# Reshaping a nanobody against a MoaD/ThiS family protein

The starting design was a nanobody modelled against a MoaD/ThiS family protein from Caulobacterales. Its CDR2 lay across the target's strands, while CDR3 reached into the neighboring loops.

Target: MDERRRGRELAADLRPSAGNLLRRGGAPRMISVFVPSQLTAYTGGVTRVQAQGGTVGAVLDDLDRAYPGLKFRVIDEQDRVRRHMRLFVGQEETRDVRRSIAPGEELLIFGALSGG

Starting nanobody: QVQLQESGGGLVQAGGSLRLSCAASGRIDDDYAIGWFRQAPGKEREFVATILLDYSFTYYTDSVKGRFTISRDNAKNTVYLQMNSLKPDDTAVYYCAARRLDGDSLGGADEYDYWGQGTQVTVSS

The predicted pose of the binder on its target:
Amino acid sequence: MDERRRGRELAADLRPSAGNLLRRGGAPRMISVFVPSQLTAYTGGVTRVQAQGGTVGAVLDDLDRAYPGLKFRVIDEQDRVRRHMRLFVGQEETRDVRRSIAPGEELLIFGALSGG
Amino acid sequence: QVQLQESGGGLVQAGGSLRLSCAASGRIDDDYAIGWFRQAPGKEREFVATILLDYSFTYYTDSVKGRFTISRDNAKNTVYLQMNSLKPDDTAVYYCAARRLDGDSLGGADEYDYWGQGTQVTVSS
């Protein structure tokens, strides 16, 4: 638990400084994110949103800054994808928040079951 | 508002191939997903594959991964399910279904609002 809280410190060091590495190269690199209906209350009803980040975790962190609370619905305090959530980078499912996201790839978030 | 019609079912030997078609009439735009489900006698309807049209995203149940491919013909408003390496356990009535992309799950049948009438696939040993 404590090391996970301190892990955000490293990510914060990369992001708050000139961690927006795209400032020098032009517009920020944005990742398209599909948000399932159970979570669109956080986005004001919008299913496709934009976020910055080079990994699943970084994108979720950025989404949480824009939509407070959204990250925790997807991953727990130990950065594990919740059992009922399914995440895809393009065509590849992942449960690892360290999975990289290249420019032009999309993050898709689904609930594993409805109605069940 | 959306009507779906499956075709392409039939009898095939184990190891063989079939291609199912799902023709949609009415308004299908990129805000839809098309799914294939199947139901064997005495069993619950089960998810097979889906394609999210706006995202070109596809997803398959584990038992068909690597054997089945879902694809779309944008010009004809048709979705296909190419079924290779067929097994007797693939025998079922296959249904195509459509839903708007405002749902939560990949394979929940209750999220699909429009259903075809089904096409029989029989795989003999």
């Amino acid at each position: 638990m404590d090391e996970r809280r301190r892990g955000r410190e490293l990510a914060a060091d990369l992001r708050p400084s000139a961690g927006n590495l795209l400032r020098r190269g032009g517009a920020p690199r944005m990742i398209s994110v599909f948000v399932p209906s159970q979570l669109t209350a956080y986005t004001g009803g919008v299913t496709r949103v934009q976020a910055q980040g080079g990994t699943v975790g970084a994108v979720l962190d950025d989404l949480d800054r824009a939509y407070p609370g959204l990250k925790f619905r997807v991953i727990d305090e130990q950065d594990r994808v919740r059992r009922h959530m399914r995440l895809f980078v393009g065509q590849e499912e992942t449960r690892d928040v360290r999975r990289s996201i290249a420019p032009g790839e999309e993050l898709l978030i689904f609930g594993a079951l409805s109605g069940g | 508002q959306v009507q779906l019609q499956e075709s392409g079912g039939g009898l095939v030997q184990a190891g063989g191939s079939l291609r199912l078609s799902c023709a949609a009439s009415g308004r299908i735009d990129d805000d839809y997903a098309i799914g294939w489900f199947r139901q064997a006698p005495g069993k619950e309807r089960e998810f097979v594959a889906t394609i999210l049209l706006d995202y070109s995203f596809t997803y398959y149940t584990d038992s068909v991964k690597g054997r089945f491919t879902i694809s779309r013909d944008n010009a004809k408003n048709t979705v296909y399910l190419q079924m290779n390496s067929l097994k007797p356990d693939d025998t079922a009535v296959y249904y195509c279904a459509a839903r708007r992309l405002d749902g939560d799950s990949l394979g929940g049948a209750d999220e699909y609002d429009y259903w075809g009438q089904g096409t029989q696939v029989t795989v003999s040993s």

All structures and outcomes here were computed, and no affinity was measured. Numbering is sequential along each chain, with no antibody scheme applied.

The binder's Leu52, Phe57 and Leu106 gathered around target Phe110, with polar contacts to target Arg48, Gln91 and Ser37 around them. Each variant was built on, and compared with, the best design so far, called the working design.

## Ser56Asn/Thr58Arg

In CDR2, Ser56 grazed target Gln91, and Thr58 hydrogen-bonded to it through backbone and side chain. The pair was predicted to be neutral for binding and was not kept. Arg58 retained only the backbone bond, suggesting that the threonine hydroxyl mattered little.

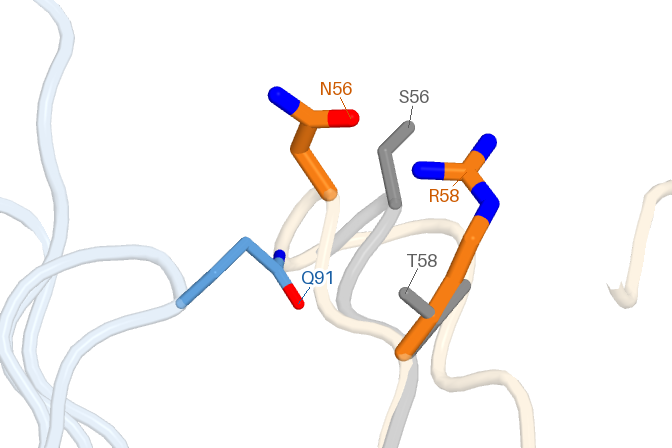
Ser56Asn/Thr58Arg near target Gln91, with the old binder overlaid on the new pose, old side chains gray, new ones orange and target residues blue. Only one of the repeated predictions is pictured each time, with dashes for its possible hydrogen bonds; the description keeps to bonds found in a majority of the models.

## Tyr59Lys/Gly103Asp

Tyr59 hydrogen-bonded to target Arg86 and rested against Phe88, while CDR3's Gly103 skimmed target Phe34, Pro36 and Ser37. With these substitutions, predicted binding went down sharply. The complex could not be modelled reliably, but a lysine might both miss the ring contact and repel Arg86.

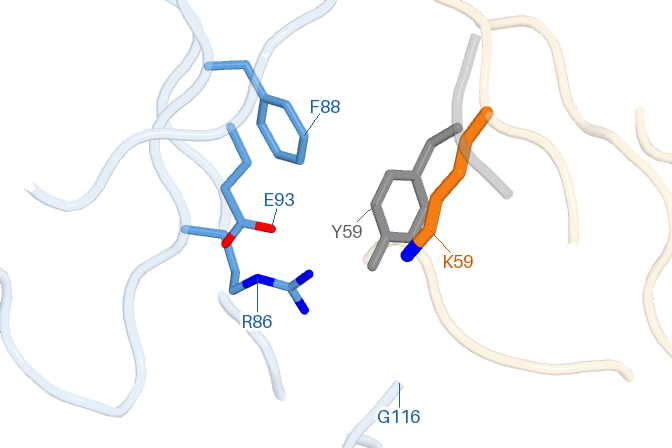
Tyr59Lys with target Arg86, Phe88, Glu93 and Gly116.

## Tyr55Met/Thr58Met/Leu101Ile/Asp110Glu

Tyr55 leaned on target Phe34 and Arg48, hydrogen-bonding to the latter, and Thr58 held target Gln91. Leu101 brushed target Phe34 and Thr47, and Asp110 bonded to target Ser114. This variant was expected to grip about as tightly as the working design, which stayed.

In a shifted pose, Met55 reached target Phe34, Arg48 and Leu108, Met58 kept the backbone bond, and neither CDR3 replacement made lasting contact. Greasy packing may have offset the lost hydrogen bonds.

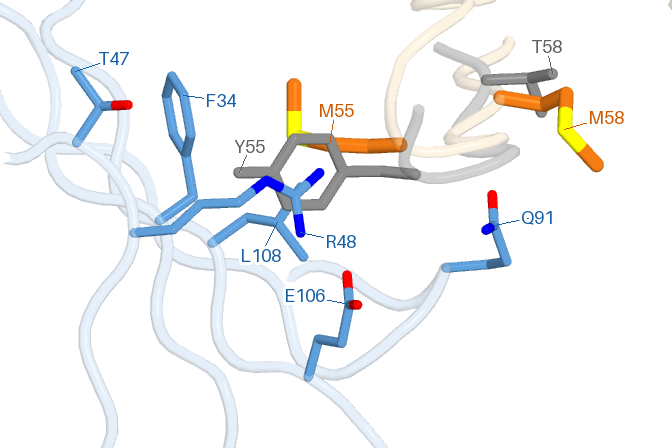
Tyr55Met/Thr58Met with target Phe34, Thr47, Arg48, Gln91, Glu106 and Leu108.

## Asp54Arg/Leu101Pro

Asp54 formed a salt bridge with target Arg48, and Leu101 sat at the fringe of the interface. The predicted binding verdict was much worse, with no dependable pose. Placing one arginine beside another could cause repulsion, though the proline may also have distorted CDR3.

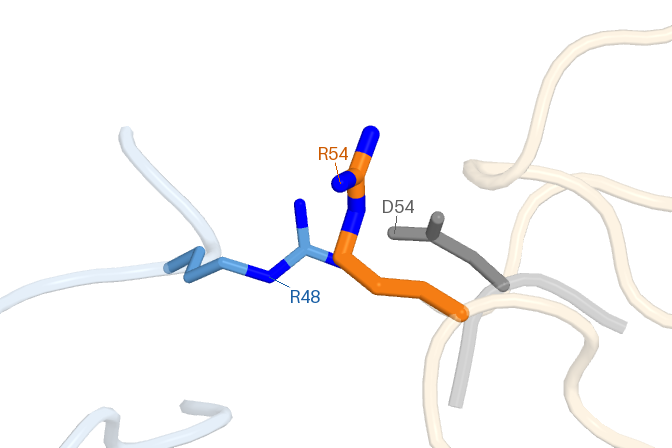
Asp54Arg beside target Arg48.

## Tyr55Arg/Asp104Pro/Ser105Ala/Leu106Thr

Tyr55 contacted target Phe34 and Arg48. Asp104 hydrogen-bonded to target Ser37, Gln38 and Gly111, Ser105 met target Leu113, and Leu106 lay against target Phe88 and Phe110. Bearing these substitutions, the binder was predicted to bind far less strongly. Its placement was uncertain, plausibly because polar and hydrophobic contacts were disrupted together.

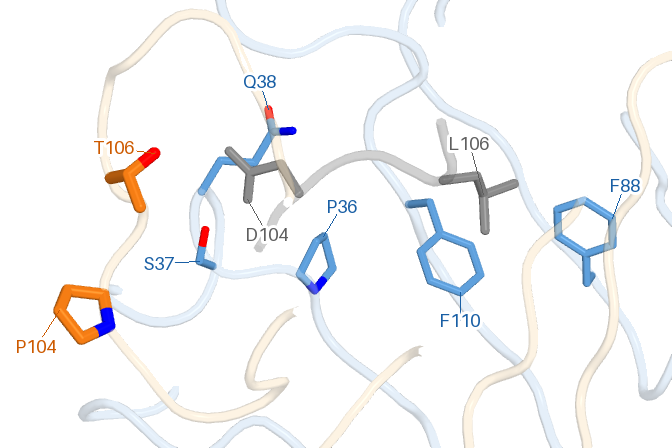
Asp104Pro/Leu106Thr overlaid on the earlier pose, with target Pro36, Ser37, Gln38, Phe88 and Phe110.

## Asp54Glu/Tyr59Gln

This pair lengthened the acid facing target Arg48 and removed the ring beside target Arg86 and Phe88. It was computed to be unfavorable for binding. No trustworthy pose emerged, so either the extra reach or the missing ring could have been responsible.

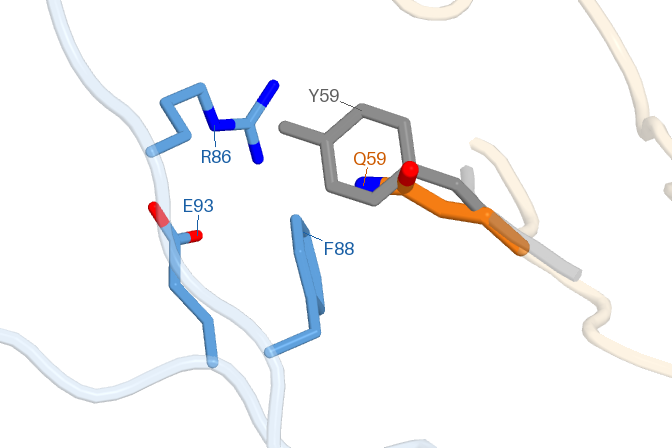
Tyr59Gln with target Arg86, Phe88 and Glu93.

## Tyr59Ser/Asp104Asn

Here Tyr59, next to target Phe88, was shortened, and Asp104, bonded to target Ser37 and Gln38, lost its charge. Predicted binding went down, and the pose was again unresolved. Asparagine matches aspartate's shape but swaps an acceptor oxygen for a donor group, which may suit that target loop poorly.

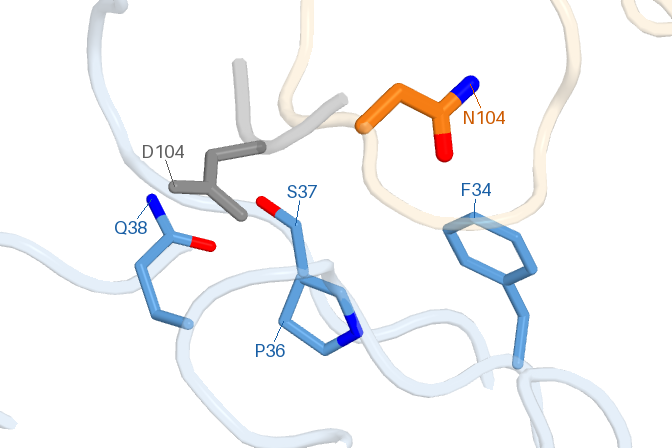
Asp104Asn with target Phe34, Pro36, Ser37 and Gln38.

## Tyr55Phe/Gly107Asp

Tyr55 lost the hydroxyl available for bonding to target Arg48, while Gly107, which had no stable partner, gained a side chain. The variant was predicted to grip much more tightly and became the working design.

The pose shifted. Phe55 nestled among target Ser32, Val33, Phe34, Arg48, Glu106 and Leu108, and Asp107 hydrogen-bonded to target Ser114 and the Gly115 backbone. Tyr59 let go of target Arg86 and Phe88. A better-seated ring and a new polar anchor could each explain the gain.

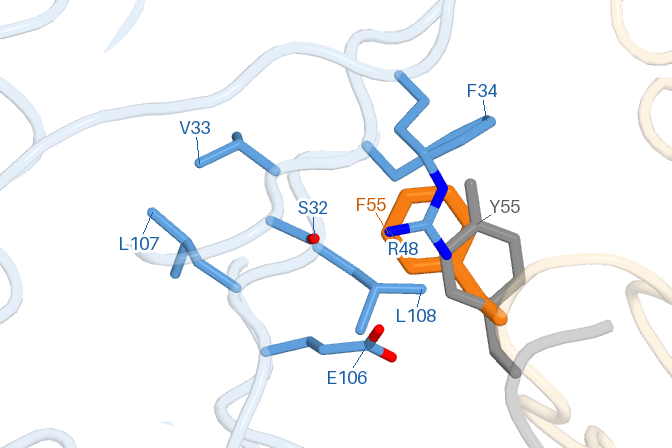
Tyr55Phe with target Ser32, Val33, Phe34, Arg48, Glu106, Leu107 and Leu108.

## Asp30Ser/Asp54Gly/Gly103Phe/Leu106Pro

Asp30, in CDR1, had no regular contact. Asp54 held target Arg48 by salt bridge and backbone bond, Gly103 bonded to target Ser37, and Leu106 met target Phe110 and Leu113. The computed verdict was an improvement, and all four were carried forward.

Phe103 added packing against target Phe34, a plausible source of the gain. Pro106 kept both hydrophobic neighbors but lost a backbone bond to Leu113, and Ser30 stayed unengaged. Gly54 retained only the backbone bond, so the salt bridge appeared dispensable here. Tyr59 also returned to target Phe88.

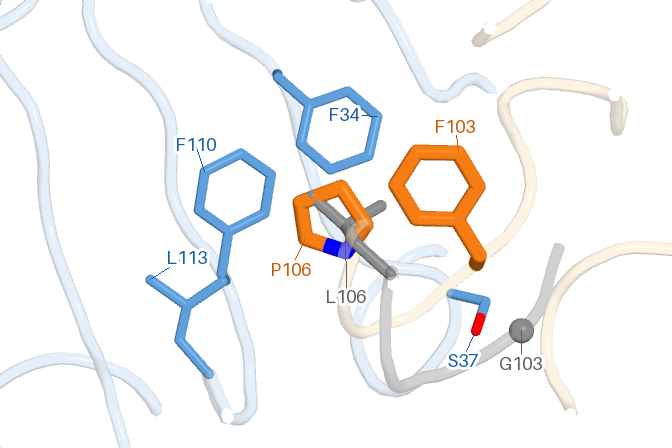
Leu106Pro/Gly103Phe with target Phe34, Ser37, Phe110 and Leu113.

## Phe55Gly/Asp107Phe

Phe55 covered the target patch around Phe34 and Leu108, while Asp107 engaged target Leu113 and Ser114. Bearing both substitutions, the binder had essentially unchanged predicted strength, and the working design stood.

Gly55 made only glancing contact, but Phe107 settled against target Arg86, Phe88 and Phe110. Aromatic packing gained in one place may have paid for its loss in another.

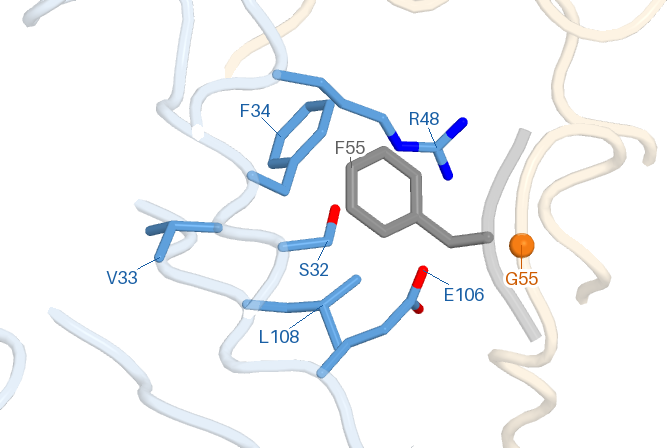
Phe55Gly with target Ser32, Val33, Phe34, Arg48, Glu106 and Leu108.

## Arg99Ala/Asp110Glu

Neither of these CDR3 residues was in sustained contact with the target. The pair was predicted to be favorable for binding and joined the working design. The replacements made no lasting contact either, although the Leu101 backbone gained a hydrogen bond to target Thr47. Direct contacts at the changed positions did not explain the gain.

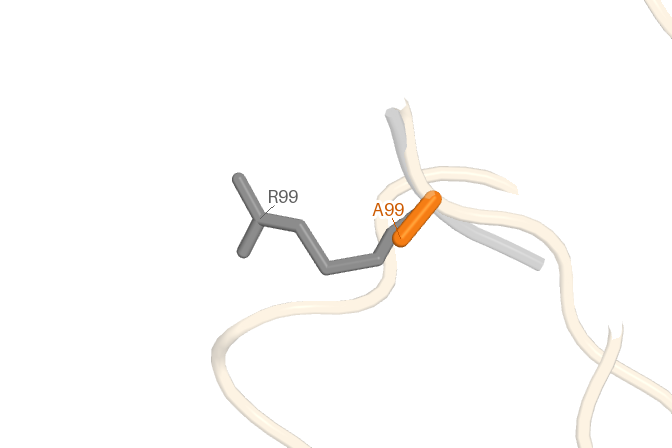
Arg99Ala, with no target residue near enough to draw.

## Asp31Asn/Asp102Glu/Phe103Gly/Asp104Ile

Asp31 had no steady partner, and Asp102 grazed target Ser37 and Thr47. Phe103 lay against target Phe34, and Asp104 bonded to target Ser37, Gln38 and Gly111. With these substitutions, predicted binding fell steeply.

Gly103 kept a backbone bond to Ser37, Ile104 only brushed that residue, and the other two were unengaged. Losing the ring and the carboxylate together probably loosened CDR3.

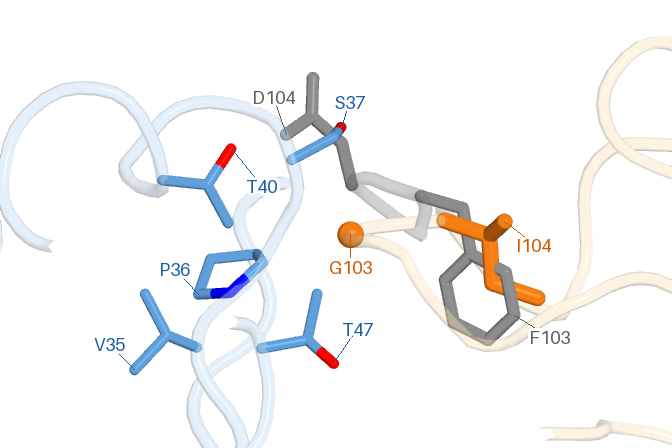
Asp104Ile/Phe103Gly, with the old binder overlaid on the new pose, near target Val35, Pro36, Ser37, Thr40 and Thr47.

## Leu101Trp/Asp104Phe

Aromatics replaced Leu101, backbone-bonded to target Thr47, and Asp104, bonded to target Ser37 and Gln38. The variant was expected to grip far more loosely than the working design.

Trp101 lay against target Phe34 and Thr47, while Phe104 met target Phe110 and kept the Gly111 backbone bond. The extra packing apparently could not replace the bonds to Ser37 and Gln38.

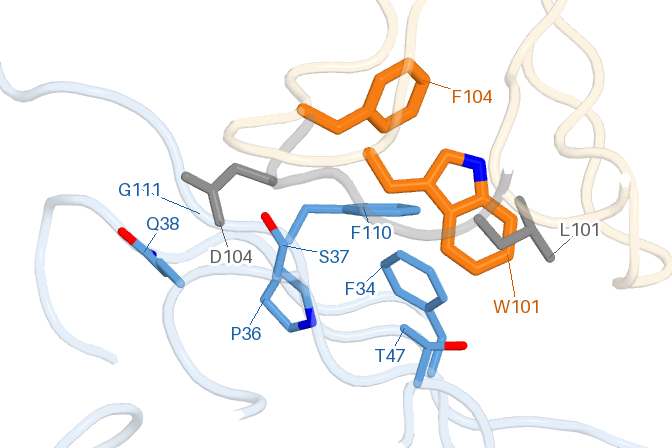
Asp104Phe/Leu101Trp with target Phe34, Pro36, Ser37, Gln38, Thr47, Phe110 and Gly111.

## Phe57Thr/Leu101Pro

Phe57 sat among target Phe88, Leu108 and Phe110, and Leu101 bonded to target Thr47. Predicted binding worsened. Thr57 rested only on target Gly90, while Pro101 and Thr58 lacked the earlier backbone bonds to target Thr47 and Gln91. Threonine was probably too small for the hydrophobic patch, though the proline may share the blame.

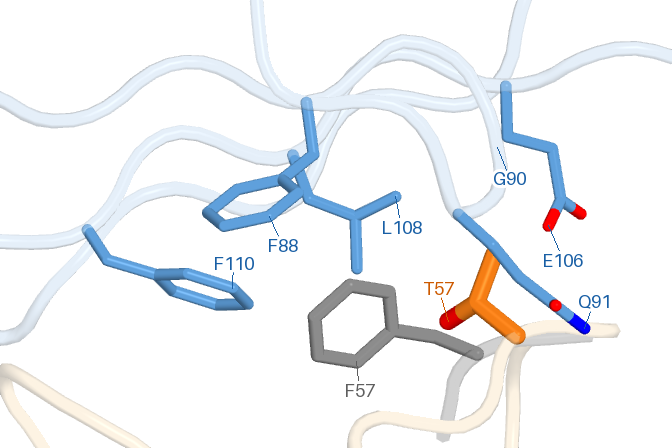
Phe57Thr with target Phe88, Gly90, Gln91, Glu106, Leu108 and Phe110.

## Phe55Gln/Ala99Gln/Arg100Tyr/Asp104Gln

Phe55 covered the target's strands and Asp104 held its Ser37 loop, whereas Ala99 and Arg100 had no steady partners. Bearing these substitutions, the binder was predicted to bind much less strongly.

Gln55 reached only target Glu106 and Leu108, and positions 99 and 100 remained unengaged. Gln104 kept its own backbone bonds but lost the side-chain bonds to target Ser37 and Gln38. Both sites probably contributed.

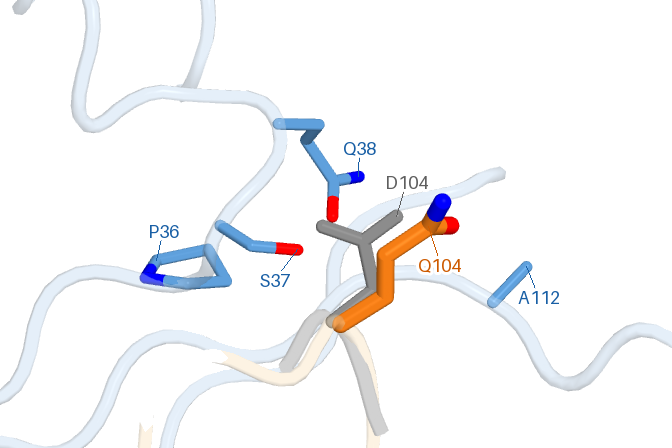
Asp104Gln with target Pro36, Ser37, Gln38 and Ala112.

## What this target wants

The best design carried Asp30Ser/Asp54Gly/Tyr55Phe/Arg99Ala/Gly103Phe/Leu106Pro/Gly107Asp/Asp110Glu. Its interface was modelled confidently, and its predicted binding was far better than the starting design's.

Final nanobody: QVQLQESGGGLVQAGGSLRLSCAASGRIDSDYAIGWFRQAPGKEREFVATILLGFSFTYYTDSVKGRFTISRDNAKNTVYLQMNSLKPDDTAVYYCAAARLDFDSPDGAEEYDYWGQGTQVTVSS

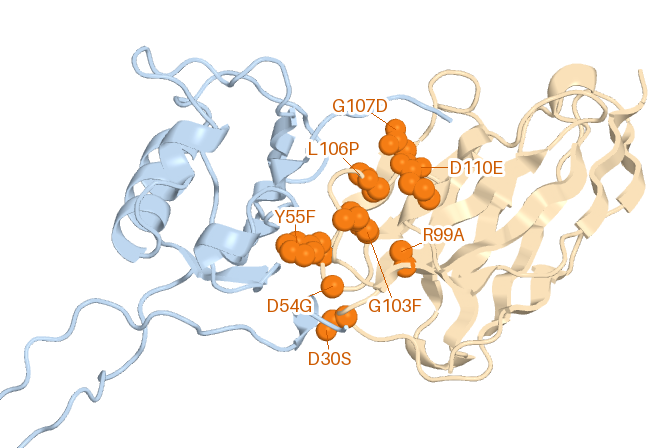
The final complex, with the target pale blue, the binder pale orange and side chains that differ from the start as orange spheres.

The predictions favor hydrophobic cover on the target's strands. That means binder Phe55 and Phe103 by target Phe34, and binder Leu52, Phe57, Tyr59 and Pro106 around target Phe88, Leu108, Phe110 and Leu113. For the target's loops, they favor short acids: Asp104 at Ser37 and Gln38, and Asp107 at Ser114 and Gly115. Backbone bonds sufficed at binder positions 54 and 58, and the ring at 55 could go when one appeared at 107.

They disfavor replacing Asp104, putting smaller polar or charged residues at 57 or 59, placing arginine opposite target Arg48, and using proline at 101. Every substitution was tested alongside others, so these preferences remain inferences, with Asp104 the best supported.